The binder covers a patch where two helical stretches of the target meet a proline-bearing loop, a largely hydrophobic surface with charged residues alongside. The target is a bacterial UPF0033 domain-containing protein, and the binder is a nanobody.

Target: MVNLIVDAKGLACPLPIVKAKKGIDSLEAGQIMEVLTTDKGSMKDFQAWVHQTKHELIEAKEDQGVFTFTVKKRS

Starting binder: QVQLVESGGGLVQAGGSLRLSCAASGFTIEGSILAWYRQAPGKEREWVAAIIEIIGAIKYADSVKGRFTISRDNAKNTVYLQMNSLKPEDTAVYYCYVYDGDDYWGQGTQVTVSA

In silico complex, binder last:
Amino acid sequence: MVNLIVDAKGLACPLPIVKAKKGIDSLEAGQIMEVLTTDKGSMKDFQAWVHQTKHELIEAKEDQGVFTFTVKKRS
Amino acid sequence: QVQLVESGGGLVQAGGSLRLSCAASGFTIEGSILAWYRQAPGKEREWVAAIIEIIGAIKYADSVKGRFTISRDNAKNTVYLQMNSLKPEDTAVYYCYVYDGDDYWGQGTQVTVSA
């Protein structure tokens, strides 16, 4: 199901978004990326980023300071 | 030829101000992810400030919040860092970073803050 896992834990802005962009650009439409972050702004940033890029945010969750975003590439 | 060139560094007394510039050539900064980093001797490089234009975010490290301001001028293709209320611990080489689909780093400009 998940085609790529991007580990951005421990990285400060803007690197989690940069790594996510690099990751999703390596995928084909319909493929799924999971991004792991610890930056406190990630929930807002990734929701905005997925909205602006027109990809699909399948799941966004936080557990003990680790954010997990599951993103499906639309095109 | 793609380049990022920092300028505006120098020696300044504590409490003073400096404005760093980062001129980009060979690509446009409009719409890119923009950031400043710094590295003091013997320490790890640390993030200072960023503009993530696509999500409308401007962010700062806690250590510089309220004192530093990142900005850009798209017409001049230049990123800025306004540094106010400088402290000796701000002494470092400051690097400009731009991501437009490829990573670009400047070669750095020295900032030295004397007590």

Every structure and binding effect described here is computed, not measured. Numbering runs sequentially along each chain, without an antibody scheme. Each round changes the parent sequence, the best binder so far, and only improvements carry forward.

## Round 1: Positions 50 and 55

What would you expect if A50E and I55V were applied to the binder?

Result: Expect much weaker binding. In the parent's CDR2, Ala50 rests against target Pro14, and Ile55 against target Asp45, Ala48 and Trp49. The variant cannot be placed reliably. Glutamate may be too large and charged beside the proline, though valine's shorter reach could also matter.

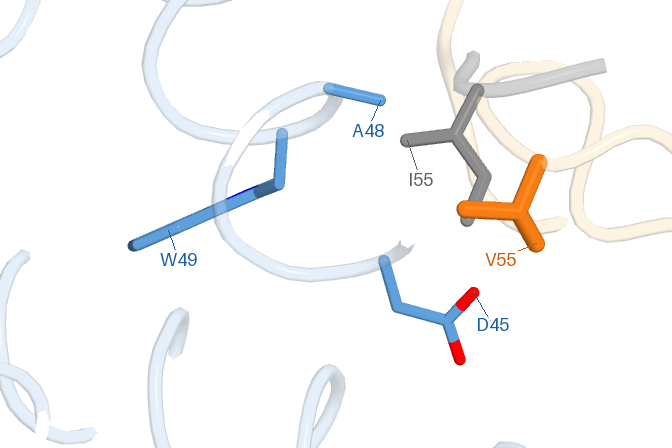
I55V by target Asp45, Ala48 and Trp49, with the old side chain gray, the new orange and target residues blue. In every panel, a dashed line is a polar contact in that particular model; the text follows the consensus of the predictions, so the two can differ.

## Round 2: Positions 33, 54 and 59

Do I33T, I54M and K59R make the binder less effective?

Result: No, it is predicted to be more effective, and becomes the parent sequence. Ile54 touched target Gln52, whereas flexible Met54 reaches target Ile17, Val18 and Lys21. Thr33 keeps target Pro14 but loses Val18, and Arg59 preserves the salt bridge to target Asp45. Binder Tyr37 replaces Trp47 in hydrogen bonding to the target's Cys13 backbone. Methionine's hydrophobic packing plausibly helps, but no change is isolated.

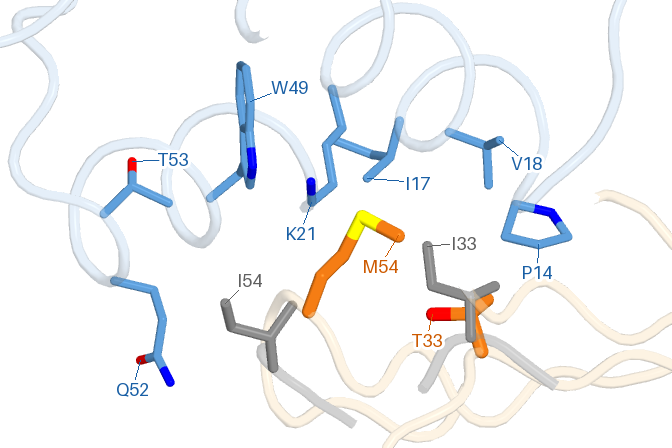
I54M and I33T with target Pro14, Ile17, Val18, Lys21 and Gln52.

## Round 3: Positions 35 and 54

Pick the word for binding with A35F and M54W: stronger or weaker?

Result: Much weaker, by prediction. Ala35 sat against target Pro14, and Met54 against the target's Ile17 patch. No dependable arrangement emerges, perhaps because the large rings crowd these sites.

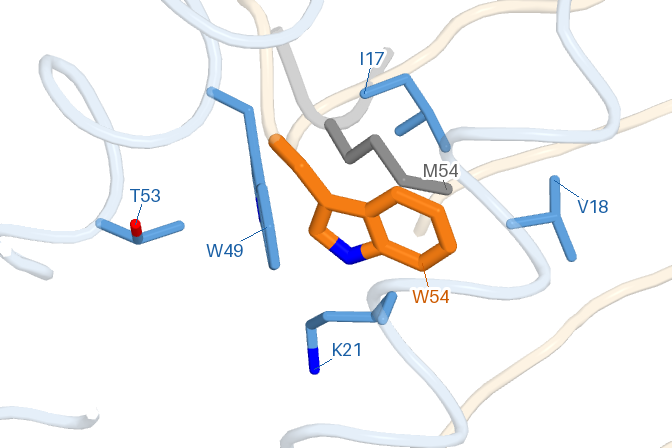
M54W near target Ile17, Val18, Lys21 and Trp49.

## Round 4: Positions 54 and 59

What would you expect from M54F with R59E?

Result: Expect weaker binding. Phe54 keeps methionine's partners and adds target Trp49. Glu59, however, replaces the salt bridge with a negative charge beside target Asp45, so repulsion is the likelier cause.

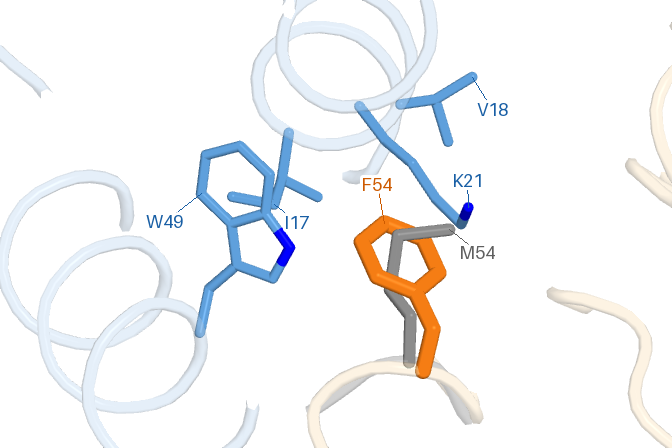
M54F near target Ile17, Val18, Lys21 and Trp49.

## Round 5: Positions 54 and 103

Do M54Q and D103E make the binder less effective?

Result: Yes, far less effective in the prediction. Glu103 retains the salt bridge to target Lys22, while Gln54 loses target Val18. Glutamine is about as long as methionine, but its polar tip probably suits this oily patch poorly.

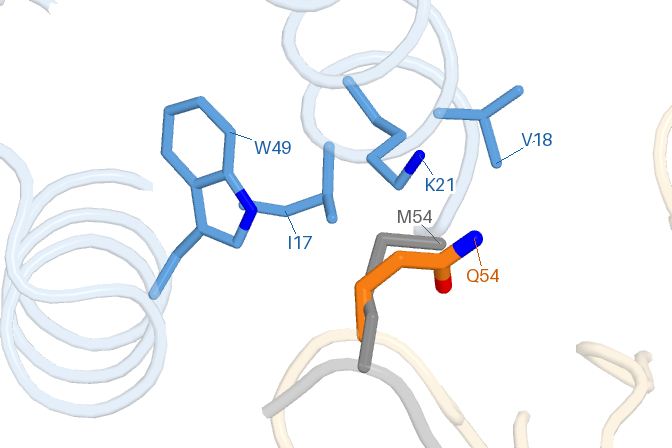
M54Q near target Ile17, Val18, Lys21 and Trp49.

## Round 6: Positions 54 and 59

Is binding stronger or weaker with M54L and R59H?

Result: Computed to be much weaker. Leu54 leaves methionine's patch and only grazes target Trp49 and Gln52. His59 offers target Asp45 a hydrogen bond in place of a salt bridge. Binder Trp47 regains contacts with the target loop, apparently too little compensation.

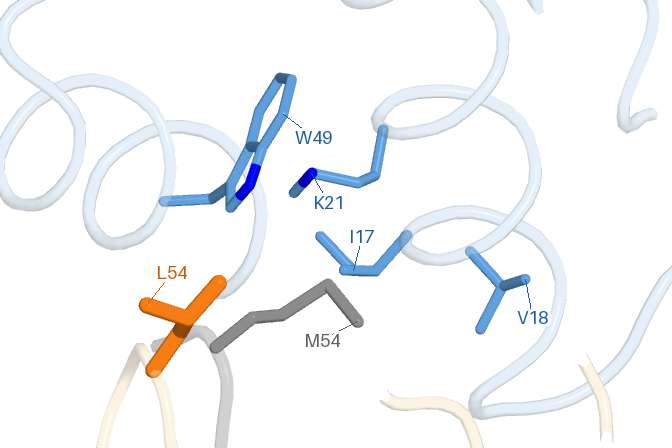
M54L near target Ile17, Val18, Lys21 and Trp49.

## Round 7: Positions 55, 97 and 99

What should happen with I55V, Y97N and Y99L?

Result: Expect much weaker binding. In the parent's CDR3, Tyr97 covers target Pro14 and Leu15, and Tyr99 covers target Val18 and Lys22. Removing both rings while shortening Ile55 probably sacrifices packing, though the variant's placement is too uncertain to tell.

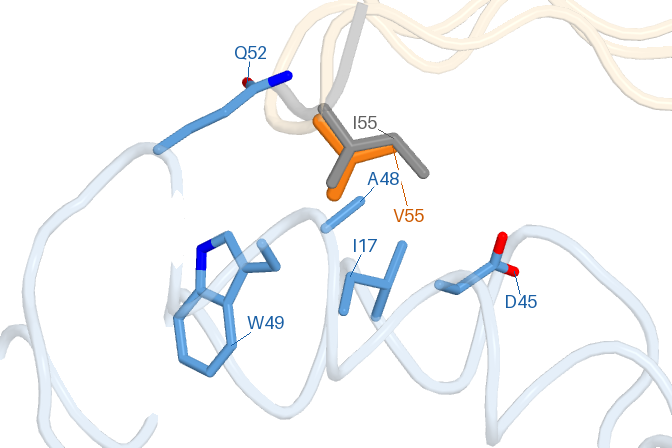
I55V near target Ile17, Asp45, Ala48, Trp49 and Gln52.

## Round 8: Positions 55 and 102

Do I55F and D102S make the binder less effective?

Result: No, predicted binding improves, and both join the parent sequence. Phe55 keeps target Asp45, Ala48 and Trp49 and adds Ile17 and Gln52, seemingly spanning the two helices. Position 102 makes no lasting contact before or after, so the ring is a plausible, unproven explanation.

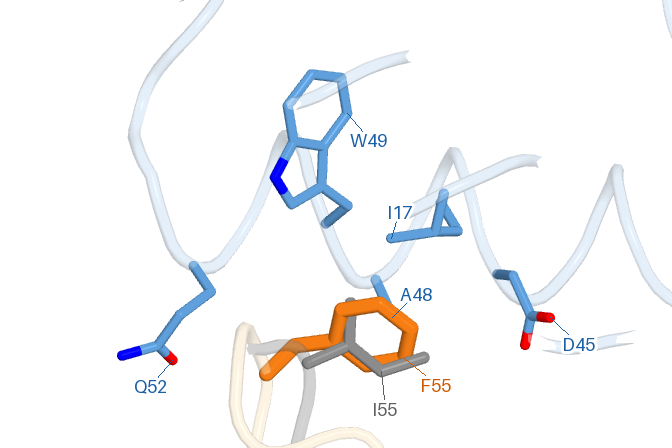
I55F near target Ile17, Asp45, Ala48, Trp49 and Gln52.

## Round 9: Positions 55 and 99

Which word fits F55Y with Y99W: stronger or weaker?

Result: Much weaker, as modelled. Tyr55 gains a hydrogen bond to target Asp45 but loses Gln52, and Trp99 adds target Lys21. Meanwhile binder Ala50 and Met54 lose target Pro14 and Val18 respectively. The extra bulk may disturb packing worth more than the new contacts.

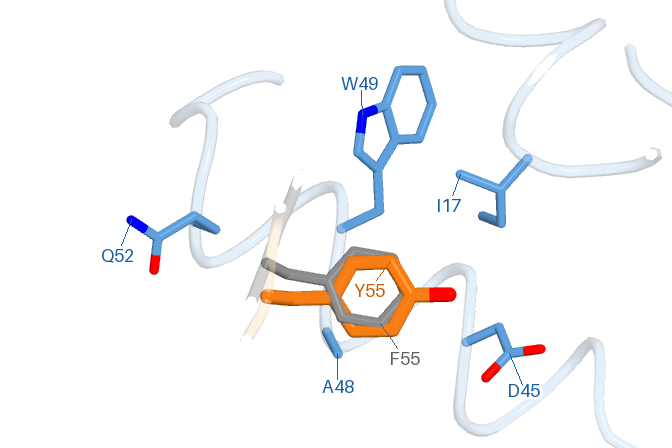
F55Y near target Ile17, Asp45, Ala48, Trp49 and Gln52.

## Round 10: Positions 54, 97 and 103

What would you expect from M54E, Y97V and D103S?

Result: Expect much weaker binding. No convincing complex forms. The changes put charge at a hydrophobic contact, remove the ring beside target Leu15 and take away the acid paired with target Lys22; any could contribute.

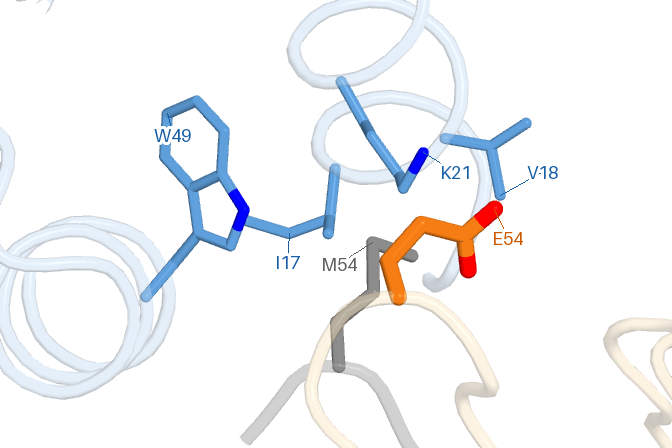
M54E near target Ile17, Val18, Lys21 and Trp49.

## Round 11: Positions 54 and 55

Do M54I and F55I make the binder less effective?

Result: Yes, predicted binding falls sharply. Ile54 keeps methionine's partners, but Ile55 loses target Ile17 and Gln52. This suggests that reach matters at position 55, beyond hydrophobicity alone.

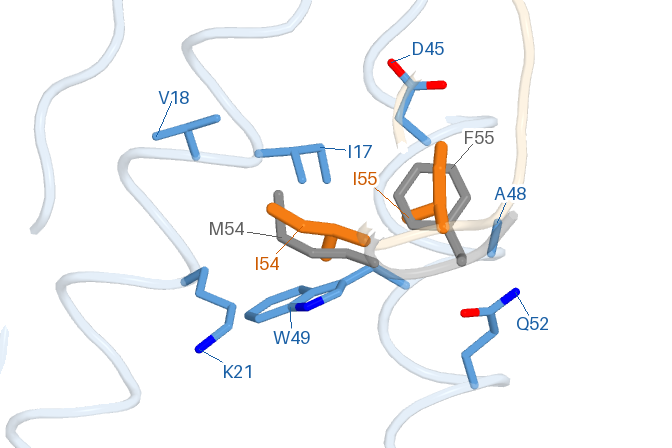
F55I and M54I with target Ile17, Val18, Lys21, Trp49 and Gln52.

## Round 12: Positions 34 and 53

Is binding stronger or weaker with L34S and E53V?

Result: Predicted to be stronger, so both enter the parent sequence. Neither position steadily touches the target before or after, and the contacts do not explain the gain.

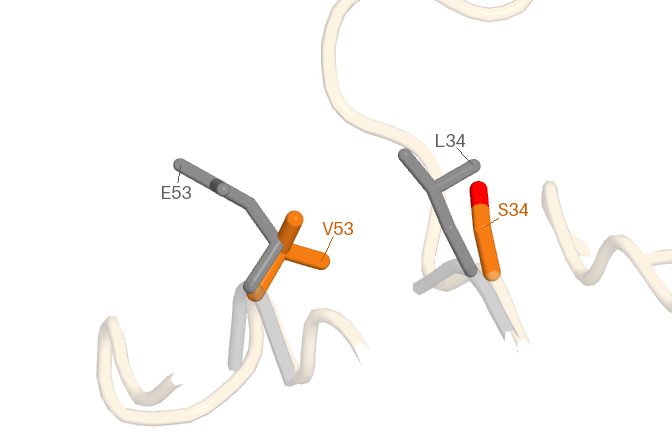
L34S and E53V, with no target residue close enough to draw.

## Round 13: Positions 50 and 97

What should happen with A50D and Y97M?

Result: Expect much weaker binding. Ala50 met target Pro14 and Tyr97 met target Leu15, but the variant finds no clear seat. As in round 1, an acid beside the proline may be unwelcome, though again a second change clouds the cause.

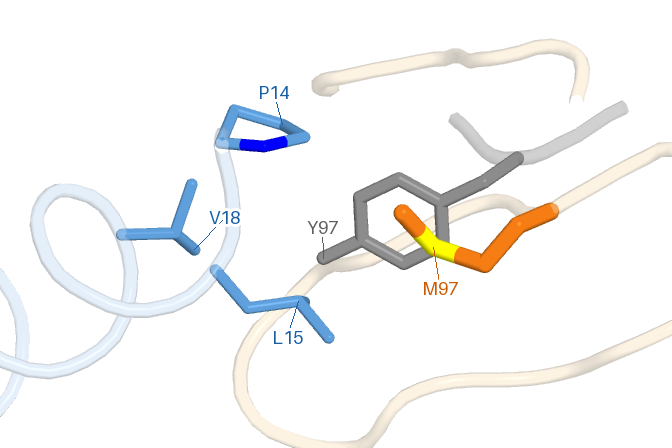
Y97M near target Pro14, Leu15 and Val18.

## Round 14: Positions 33, 59 and 103

Do T33S, R59K and D103L make the binder less effective?

Result: Yes, far less, by prediction. The new contacts are uncertain. Serine offers target Pro14 less surface, and leucine cannot form a salt bridge with target Lys22. Lys59 paired with target Asp45 in the starting binder, making it a less obvious suspect.

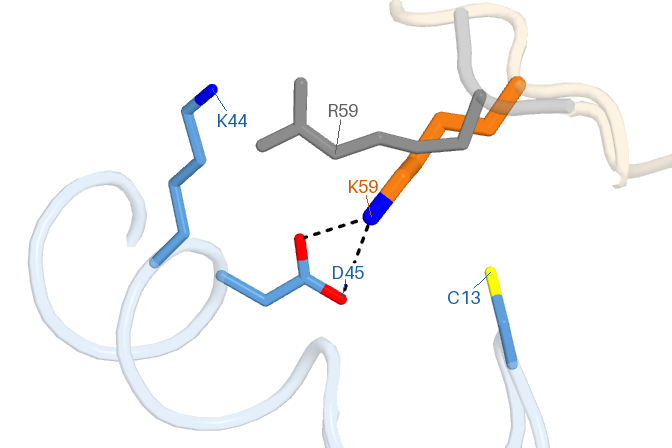
R59K near target Cys13, Lys44 and Asp45.

## Round 15: Positions 35 and 59

Pick the word for A35R with R59Y: stronger or weaker?

Result: Much weaker in the computation, which yields no trustworthy complex. Arginine probably overfills alanine's space at target Pro14, and tyrosine lacks the charge that complemented target Asp45.

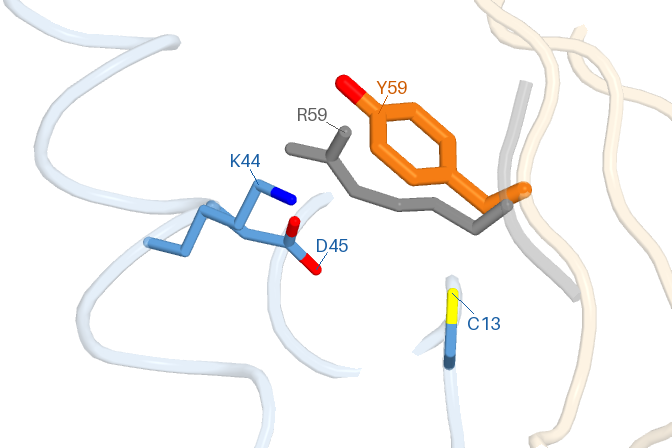
R59Y, laid onto the parent's pose, near target Cys13, Lys44 and Asp45.

## Round 16: Positions 52, 99 and 103

What would you expect from I52V, Y99W and D103S?

Result: Expect much weaker binding. Val52 still meets target Pro14 and Trp99 adds target Lys21, but Ser103 merely brushes target Lys22. The lost salt bridge may matter, as may binder Phe55 slipping off target Gln52.

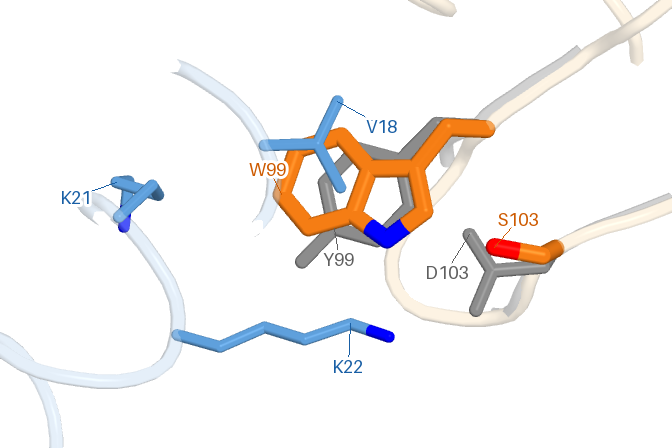
Y99W and D103S near target Val18, Lys21 and Lys22.

## Round 17: Positions 35, 52 and 97

Do A35N, I52H and Y97M make the binder less effective?

Result: Yes, modelled binding is far weaker, with no settled orientation. Ala35 and Ile52 gave target Pro14 nonpolar neighbours, which polar replacements probably imitate poorly. The ring beside target Leu15 also goes.

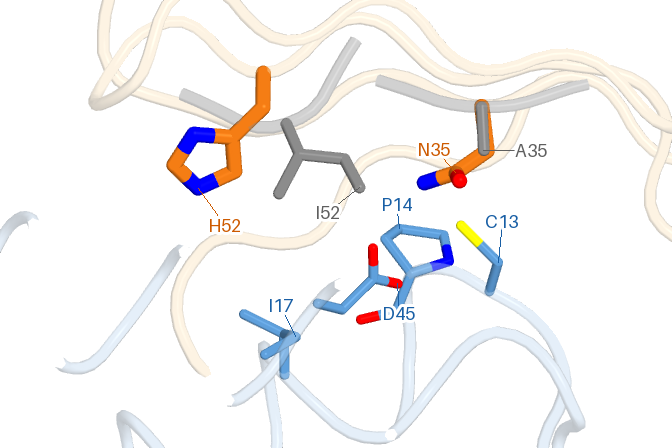
I52H and A35N, laid onto the parent's pose, near target Cys13, Pro14, Ile17 and Asp45.

## What this target wants

The best design comes from round 12 and carries I33T, L34S, E53V, I54M, I55F, K59R and D102S. It is predicted to bind far better than the starting binder.

Final binder: QVQLVESGGGLVQAGGSLRLSCAASGFTIEGSTSAWYRQAPGKEREWVAAIIVMFGAIRYADSVKGRFTISRDNAKNTVYLQMNSLKPEDTAVYYCYVYDGSDYWGQGTQVTVSA

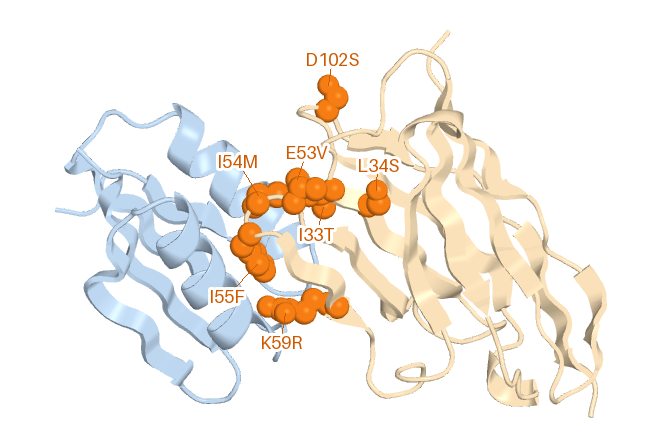
The final complex, with the target pale blue, the binder pale orange and changed side chains as orange spheres.

Around target Pro14, the predictions favor compact, uncharged binder residues: Thr33, Ala35, Ala50 and Ile52. Against the helices, they favor flexible, hydrophobic Met54 and aromatic Phe55. Binder Tyr97 and Trp105 cover target Leu15, binder Tyr99 covers target Val18 and Lys22, and binder Tyr37 and Trp47 hold target Cys13. Opposite charges complete the interface, with binder Arg59 facing target Asp45 and binder Asp103 facing target Lys22.

The predictions disfavor bulky or polar replacements at binder positions 35 and 50, polar ones at 54, loss of the CDR3 tyrosines and loss of either salt bridge. Because every round combines changes, these preferences for individual positions remain inferences.